The binder covers a largely nonpolar surface of a polyketide cyclase from Pseudomonadota, formed by a helical stretch and the loops beside it. All structures and outcomes here are computational predictions, and none comes from an assay.

Target sequence: MKITKSVIVNRSADLMWKIAADEFDQAYKWMGFVHKSYRTEGGEPVQGAPMEGRVCEFTDKPNGLKAREKILSYSAENKRLVFDVVPVDTPVVFPVRVNVVTLTVKALGPERSQVTWESDVALTALGYLIYPLLKRGLAKNFATIMQELKAYAEQQVSAVAA

Starting binder, an 81-residue miniprotein: EEEEEEEEEEEEEEEELLAAVLVFVKMLLKAGMNPDAIIQFFYFIFGDLLKDDDDDDDDEKKELLELFKAIVKLVEKAKAQ

Structure prediction before any mutation:
């Protein structure tokens, strides 16, 4: 299942890269689906990455849904980040096996950029049972994530204060 | 007549989706997934689809709400056992 969402943000590419990639563990500040996020410890970051990965907790419940996310590729020069999203403590038949996300930032001007979210979602057989519903819900969620990033970034002071 | 046939086909497709989702929930419960996490998962999938405060013309919204209610009922029944 492949889903791509993009957003045009009235801020610099450097600011967008800082928010989305350099501050990877701070997703709780802007991503409404994320209740809590923090960096993972115990492994080595891939070349150039600021951290190994993150955990995102989607609820404040002790046994609630959460995901472990590992940075697979990190290029500040190309403003390209690849990470996986793996559900934690779910049965092996859980509908989403892994979501591999490619996030890119492209400068369109000094205070204008495009952020692109490309998801490649590997499903289980049970995921294919509800495929139309799952695709519609995930597409909406990824679009919401992009709009929340835009809103958060555009509430920040301009590049002078970043 | 054509409107009536289209409505019957849409109702059949809706019933098939409901049945598929209820089988899906039952299989997650059988696999030992936390019942509350199952509800959270469907809230994650449906939540933004249900948030729009548009006019009450959305038959799609009504169907999603009924589907979510059926899921909650099934999960709550499983928790009582």
């Amino acid at each position: 299942m492949k889903i791509t969402k993009s957003v045009i943000v009235n801020r610099s590419a450097d600011l967008m890269w800082k928010i989305a990639a350099d501050e990877f563990d701070q997703a709780y500040k802007w991503m409404g689906f994320v209740h809590k996020s923090y960096r993972t410890e115990g492994g080595e970051p891939v070349q150039g990455a600021p951290m190994e990965g993150r955990v995102c907790e989607f609820t404040d419940k002790p046994n609630g849904l959460k995901a472990r996310e590992k940075i697979l590729s990190y290029s500040a020069e190309n403003k390209r980040l690849v990470f996986d999203v793996v559900p934690v403590d779910t049965p092996v038949v859980f509908p989403v096996r892994v979501n591999v996300v490619t996030l890119t930032v492209k400068a369109l001007g000094p205070e204008r950029s495009q952020v692109t979210w490309e998801s490649d979602v590997a499903l289980t057989a049970l995921g294919y049972l509800i495929y139309p519903l799952l695709k519609r819900g995930l597409a909406k969620n990824f679009a919401t994530i992009m709009q929340e990033l835009k809103a958060y970034a555009e509430q920040q002071v301009s590049a002078v204060a970043a | 007549e054509e409107e009536e046939e289209e409505e019957e086909e849409e109702e059949e497709e809706e019933e098939e989706l409901l049945a598929a989702v209820l089988v899906f929930v039952k299989m997650l419960l059988k696999a030992g997934m936390n019942p509350d996490a199952i509800i959270q998962f469907f809230y994650f999938i449906f939540g933004d689809l249900l948030k729009d405060d548009d006019d009450d013309d959305d038959d799609e919204k009504k169907e999603l709400l009924e589907l979510f209610k059926a899921i909650v009922k099934l999960v709550e029944k499983a928790k009582a056992q």

Each trial changes the parent sequence, meaning the best binder so far, and is compared with it.

## Trial 1: positions 24 and 48

Q: Binder Phe24, in helix 1, rests on target Pro95, Leu126 and Ile130. Binder Asp48, in helix 2, touches target Phe33 and Lys140 and hydrogen-bonds to Thr144. How would Phe24→Asp/Asp48→Ser change engagement with the target?

A: It greatly weakens predicted engagement, leaving no reliable pose. Putting a charge into a nonpolar patch is probably costly, though the serine may contribute. Neither change is kept.

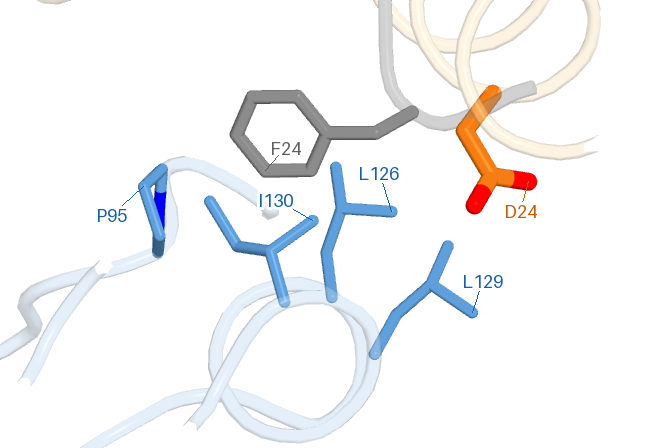
Phe24→Asp, laid onto the parent's pose near target Pro95, Leu126 and Ile130, with the old side chain gray, the new one orange and target residues blue. Each close-up shows one of several predicted models, with close polar atoms joined by dashes; a bond that most other predictions lack is treated as absent in the text.

## Trial 2: positions 37 and 44

Q: In binder helix 2, Ala37 grazes target Asn63 and Leu65, while Phe44 contacts target Phe33 and makes a backbone hydrogen bond to Asn141. What does Ala37→Val/Phe44→Tyr do to the interaction?

A: Nothing notable; the predicted interaction holds. Val37 meets target Leu65, and Tyr44 adds contacts with Leu65 and Phe58, including a hydrogen bond to the latter's backbone. These additions bring no clear gain, so the parent stays.

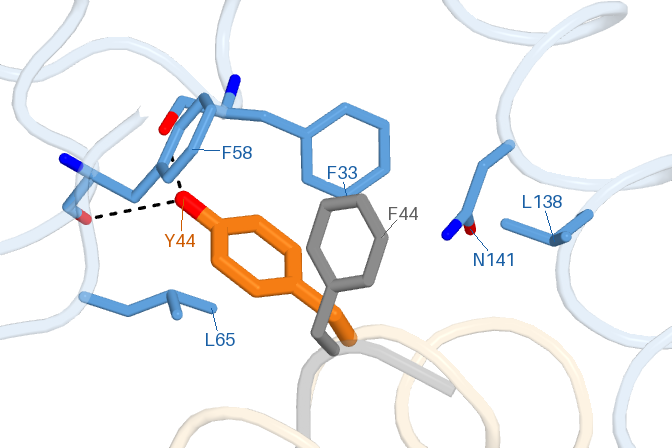
Phe44→Tyr beside target Phe33, Phe58, Leu65 and Asn141.

## Trial 3: position 45

Q: Binder Ile45, in helix 2, lies against target Leu133 and Leu134. After Ile45→Ala, does the binder bind more or less avidly?

A: Less avidly, the prediction suggests, and the pose becomes uncertain. A methyl group probably cannot fill the space isoleucine occupies against the leucines. Ile45 stays.

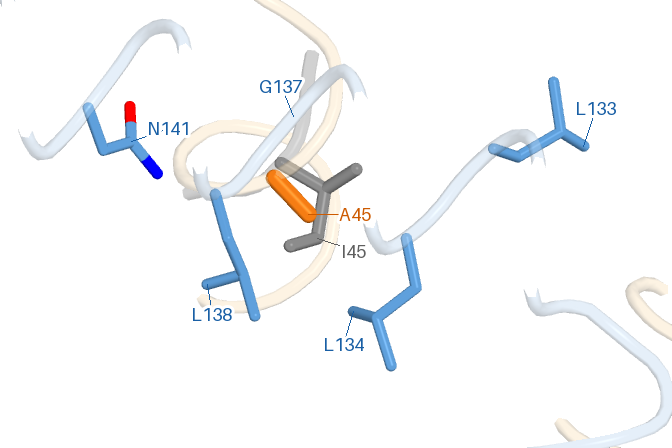
Ile45→Ala near target Leu133, Leu134 and Leu138.

## Trial 4: positions 20 and 41

Q: Binder Ala20, in helix 1, touches target Leu129, and binder Phe41, in helix 2, sits on target Phe94 and Pro95. How would Ala20→Leu/Phe41→Met change engagement?

A: Predicted engagement falls sharply, with no dependable pose. Leucine may crowd its site, or methionine may poorly replace a flat ring that lies against other rings. Both are dropped.

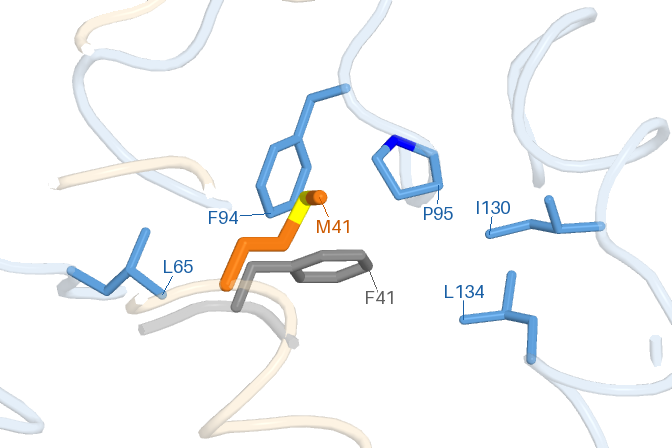
Phe41→Met near target Phe94 and Pro95.

## Trial 5: positions 41 and 49

Q: In binder helix 2, Phe41 contacts target Phe94 and Pro95, and Leu49 leans on target Lys140. Say what Phe41→Leu/Leu49→Phe does to the interaction.

A: It greatly loosens the modelled interaction, and no clear pose emerges. A second setback on removing the Phe41 ring suggests that it matters, although each trial includes another change. The parent stands.

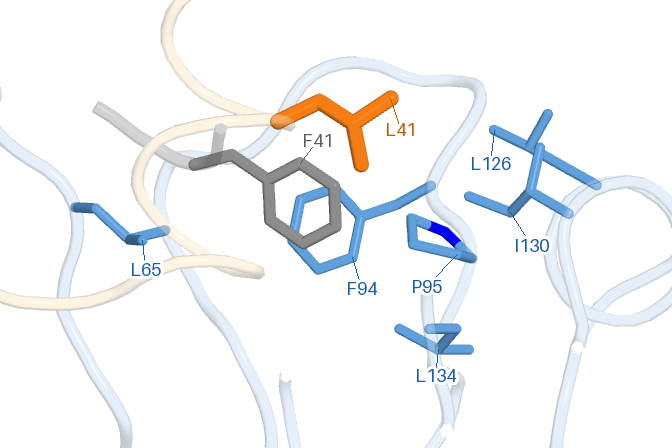
Phe41→Leu near target Phe94, Pro95 and Leu134.

## Trial 6: positions 44 and 64

Q: Binder Phe44 touches target Phe33 and Asn141, while binder Leu64, in helix 3, only brushes target Leu133 and Arg136. After Phe44→Asn/Leu64→Trp, is binding more or less avid?

A: Far less avid, by prediction, and the binder cannot be placed with confidence. Asparagine offers little to an aromatic neighbour and is a poor helix former, while tryptophan's bulk could disturb the binder's fold. Neither is retained.

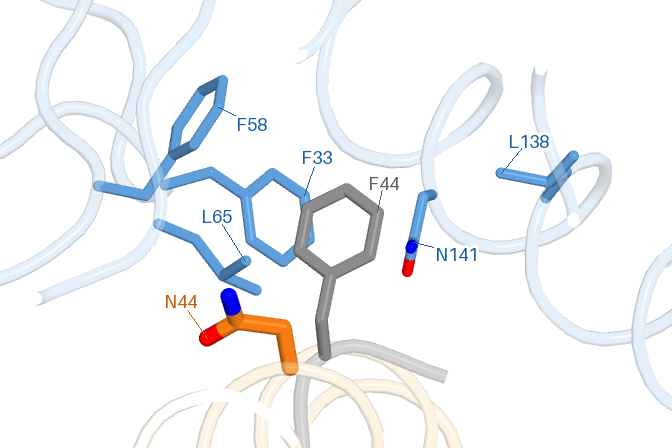
Phe44→Asn, laid onto the parent's pose near target Phe33, Phe58 and Asn141.

## Trial 7: positions 24 and 37

Q: Binder Phe24 rests on target Pro95, Leu126 and Ile130, and binder Ala37 just reaches target Asn63 and Leu65. How would Phe24→Tyr/Ala37→Asn change engagement?

A: It greatly strengthens predicted engagement, and both changes enter the parent sequence. Tyr24 keeps the ring's contacts, adds target Leu129, and hydrogen-bonds to the backbone of Val93 and Gly127. Asn37 bonds to the backbone of target Asn63 and lies against Gly64 and Leu65. Nearby contacts shift, with binder Phe42 gaining target Ile130 and binder Gln40 losing its bond to target Leu65. Both new side chains plausibly help by pairing with available backbone groups, but their shares cannot be separated.

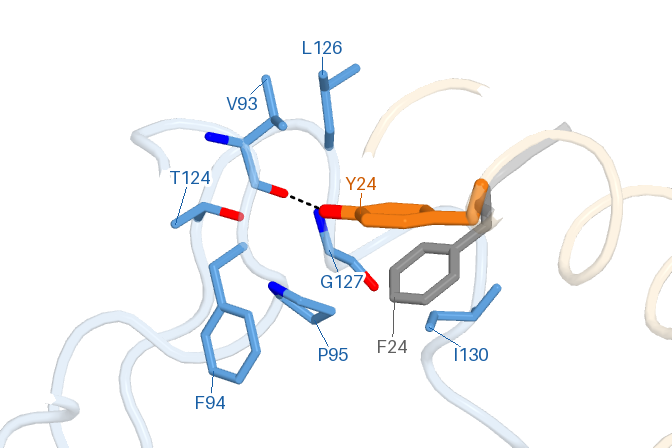
Phe24→Tyr among target Val93, Pro95, Leu126, Gly127 and Ile130.

## Trial 8: positions 20 and 33

Q: Binder Ala20 now skims target Leu129 and Ile130. Binder Met33, in the loop after helix 1, covers target Pro91 and Phe94. What does Ala20→Thr/Met33→Trp do to the interaction?

A: It loosens the predicted interaction. Thr20 meets target Leu129 and Trp33 adds target Leu65 and Thr90, but binder Tyr24 loses its packing against Val93 and Gly127 and its hydrogen bond to Gly127. The added bulk may nudge helix 1 out of place. Both changes are discarded.

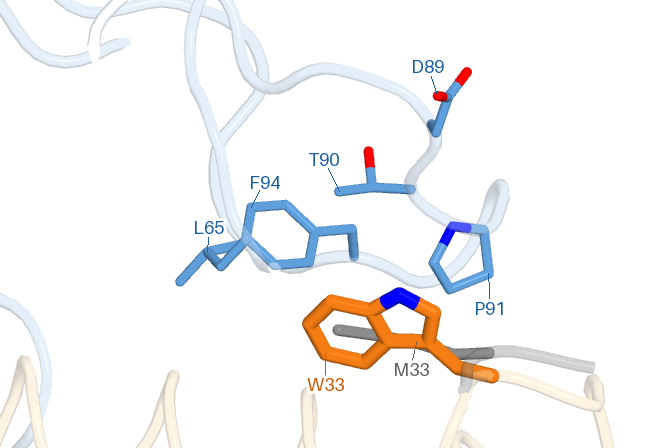
Met33→Trp beside target Leu65, Thr90, Pro91 and Phe94.

## Trial 9: positions 33 and 45

Q: Binder Met33 touches target Pro91 and Phe94, and binder Ile45 now contacts target Leu133, Leu134 and Leu138. After Met33→Phe/Ile45→Asn, does the binder bind more or less avidly?

A: Much less avidly in the model, which yields no trustworthy pose. An amide among three leucines would have few hydrogen-bond partners, making it the likelier cause, though the phenylalanine may also hurt. The parent is unchanged.

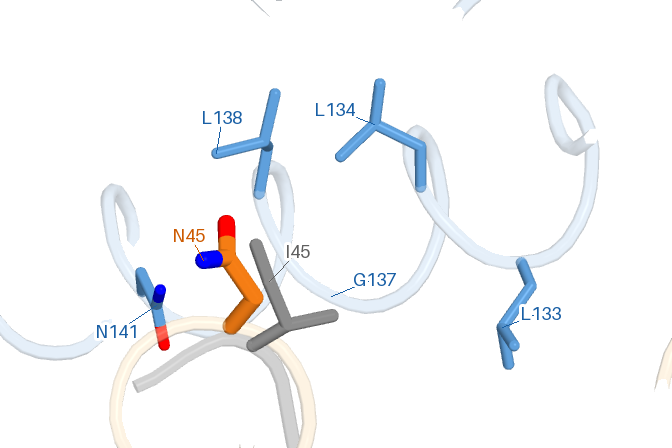
Ile45→Asn near target Leu133, Leu134 and Leu138.

## Trial 10: position 49

Q: Binder Leu49 lies along target Arg136, Gly137 and Lys140. How would Leu49→Ile change engagement?

A: Predicted engagement is essentially unchanged. Ile49 loses target Gly137 but keeps Arg136 and Lys140, whose long, flexible side chains probably accommodate either isomer. Leu49 stays.

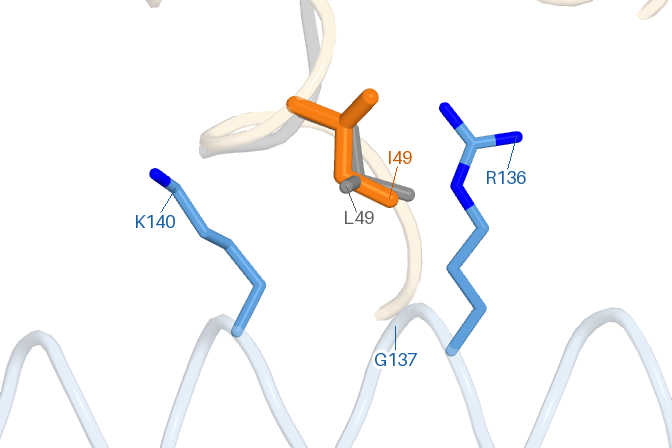
Leu49→Ile beside target Arg136, Gly137 and Lys140.

## Trial 11: positions 24 and 48

Q: Binder Tyr24 sits among nonpolar target residues and bonds to the backbone of Val93 and Gly127. Binder Asp48 touches target Lys140 and bonds to Thr144. Say what Tyr24→Trp/Asp48→Asn does to the interaction.

A: The computed interaction loosens. Trp24 retains target Pro95, Leu126 and Ile130 but makes neither backbone bond. Asn48 bonds to target Asn141 instead of Thr144 and leaves Lys140. Losing the tyrosine hydroxyl is a plausible cause, as is losing a negative charge near lysine. Neither change is kept.

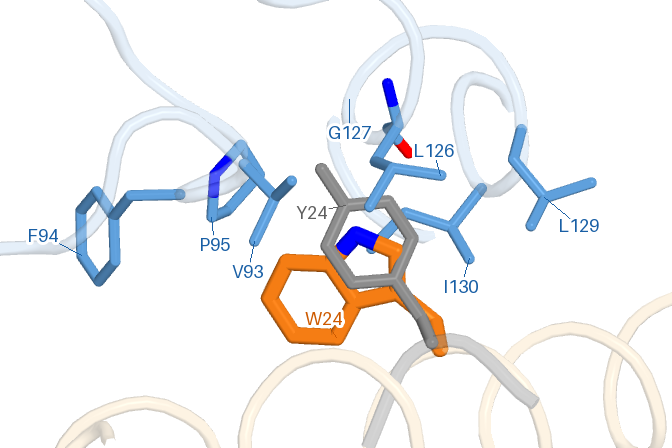
Tyr24→Trp among target Val93, Pro95, Leu126, Gly127 and Ile130.

## Trial 12: positions 37 and 42

Q: In binder helix 2, Asn37 bonds to the backbone of target Asn63 and touches Gly64 and Leu65, while Phe42 contacts target Ile130. After Asn37→Thr/Phe42→Val, is binding more or less avid?

A: It is predicted to be far less avid, with no settled pose. Both replacements may be too short to reach the old partners, and branching next to the backbone can destabilize a helix. The parent remains.

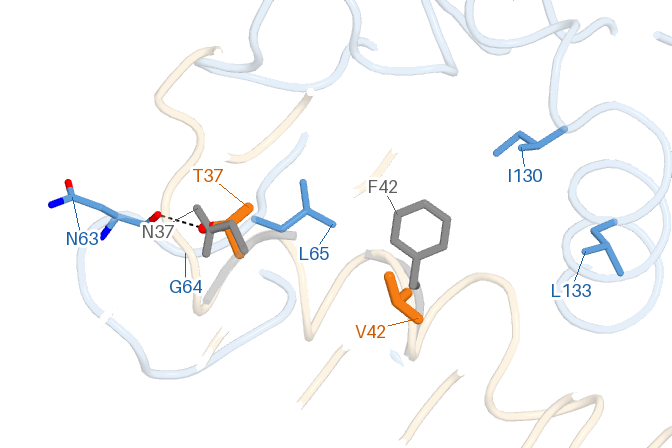
Asn37→Thr/Phe42→Val near target Asn63, Gly64, Leu65 and Ile130.

## Trial 13: positions 44 and 48

Q: Binder Phe44 now holds only its backbone hydrogen bond to target Asn141, and binder Asp48 contacts target Lys140 and Thr144. How would Phe44→Met/Asp48→Pro change engagement?

A: It strengthens modelled engagement, and both changes are carried forward. Met44 keeps the bond and reaches target Phe33 and Phe58. Pro48 gives up Thr144 and nestles against target Phe33, Lys140 and Asn141, while binder Tyr43 also gains Phe33. Better nonpolar coverage of that ring may explain the pair's benefit. Proline often disrupts helices but may be tolerated this near the end of helix 2.

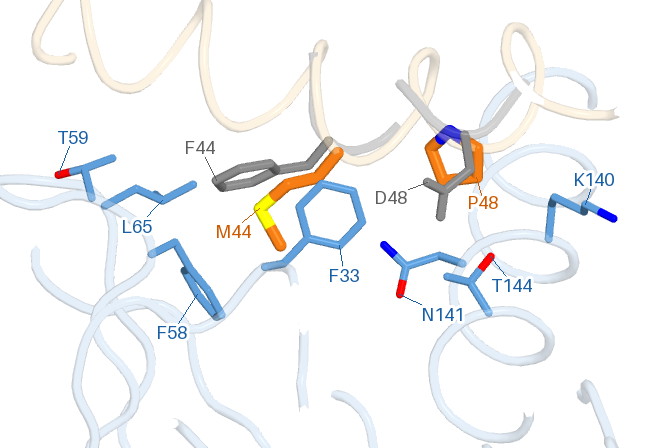
Phe44→Met/Asp48→Pro beside target Phe33, Phe58, Lys140 and Asn141.

## Trial 14: positions 45 and 54

Q: Binder Ile45 meets target Leu133, Leu134 and Leu138, whereas Asp54, in a binder loop, has no lasting target contact. What does Ile45→Met/Asp54→Ser do to the interaction?

A: It loosens the predicted interaction. Met45 touches target Gly137 and Leu138 but leaves Leu133 and Leu134, and Ser54 makes no steady contact. The lost leucine packing is the likelier explanation. Both are set aside.

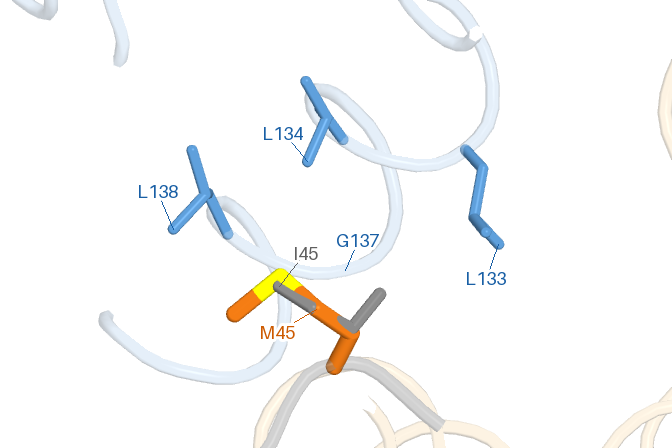
Ile45→Met near target Leu133, Leu134, Gly137 and Leu138.

## Trial 15: position 6

Q: Binder Glu6, early in helix 1, has no persistent contact with the target. After Glu6→Arg, does the binder bind more or less avidly?

A: Apparently neither; predicted binding looks unchanged. Arg6 also stays clear of the target, probably too distant for the charge reversal to matter. Glu6 is retained.

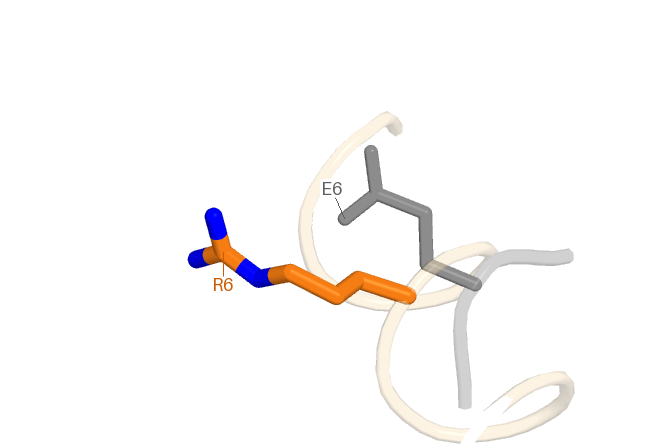
Glu6→Arg, with no target residue close enough to be drawn.

## Trial 16: positions 42 and 45

Q: Binder Phe42 rests on target Ile130, and binder Ile45 on target Leu133, Leu134 and Leu138. How would Phe42→Leu/Ile45→Thr change engagement?

A: Computed engagement weakens greatly. Leu42 has no steady target contact, and Thr45 only grazes target Leu134, Gly137 and Leu138. Binder Val21, Tyr24 and Phe41 each lose a contact too. Shrinking both side chains probably leaves the nonpolar centre underfilled. Neither is adopted.

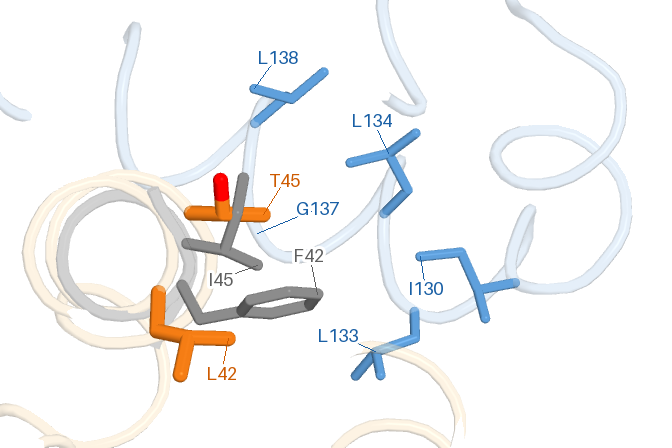
Phe42→Leu/Ile45→Thr near target Ile130, Leu133, Leu134 and Leu138.

## Trial 17: position 47

Q: Binder Gly47, late in helix 2, makes no regular contact with the target. Say what Gly47→Ile does to the interaction.

A: It tightens the predicted interaction, and Ile47 joins the parent sequence. The new side chain lies against target Phe33. This lone change probably helps by covering more of that ring, and replacing flexible glycine may also steady the helix.

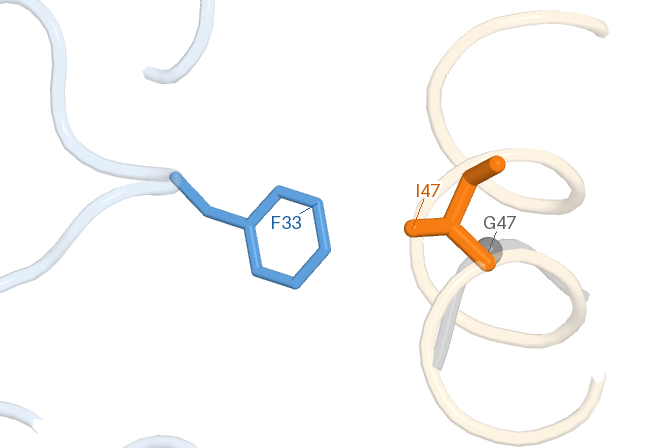
Gly47→Ile beside target Phe33.

## Trial 18: position 45

Q: Binder Ile45 now contacts target Leu133 and Leu138. After Ile45→Met, does the binder bind more or less avidly?

A: Less avidly, according to the prediction. Met45 trades target Leu133 for Gly137, and binder Phe41 loses target Val96. Methionine is unfavorable here on its own, which suggests that this site needs isoleucine's compact shape as well as its nonpolar character. Ile45 stays.

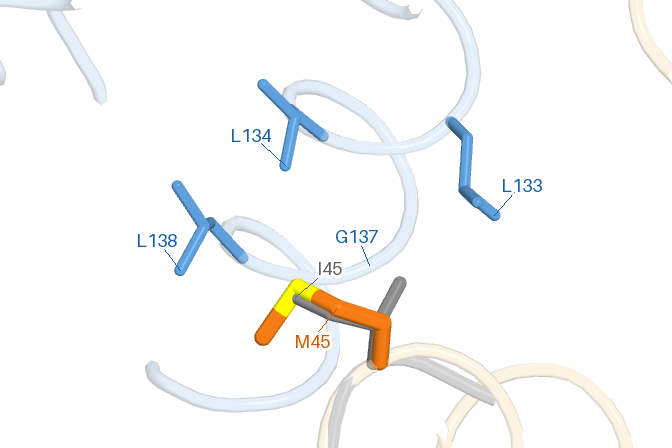
Ile45→Met beside target Leu133, Gly137 and Leu138.

## What the target wants

The best design comes from trial 17 and carries Phe24→Tyr/Ala37→Asn/Phe44→Met/Gly47→Ile/Asp48→Pro. It is predicted to bind far better than the start, with a confidently modelled interface.

Final binder: EEEEEEEEEEEEEEEELLAAVLVYVKMLLKAGMNPDNIIQFFYMIFIPLLKDDDDDDDDEKKELLELFKAIVKLVEKAKAQ

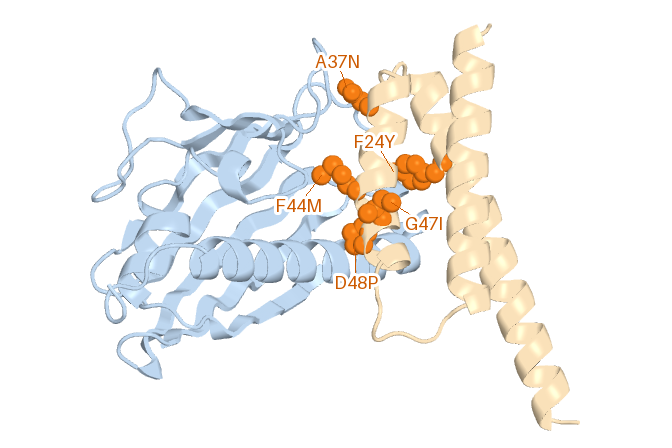
The final complex, with the target pale blue, the binder pale orange and side chains that differ from the start shown as orange spheres.

The predictions favor a snug nonpolar centre: binder Ile45 against target Leu133 and Leu138, Phe41 against Phe94 and Pro95, and Phe42 against Ile130 and Leu133. The evidence is firmest for Ile45, since the two rings were replaced only alongside other changes.

They also favor polar groups that reach the target's backbone, with binder Tyr24 bonding to Val93 and Gly127, and binder Asn37 to Asn63 and Leu65. Around target Phe33 they favor nonpolar cover from binder Met44, Ile47 and Pro48, of which only Ile47 was tested alone. Binder position 49 accepts leucine or isoleucine, and the distant position 6 tolerates either charge.

The predictions argue against smaller, polar or unbranched side chains at binder position 45. Less certainly, they discourage removing the rings at 41 and 42, placing aspartate or tryptophan at 24, and adding bulk at 20 or 33. Extra contacts alone are no assurance of better predicted binding, especially when existing hydrogen bonds are lost.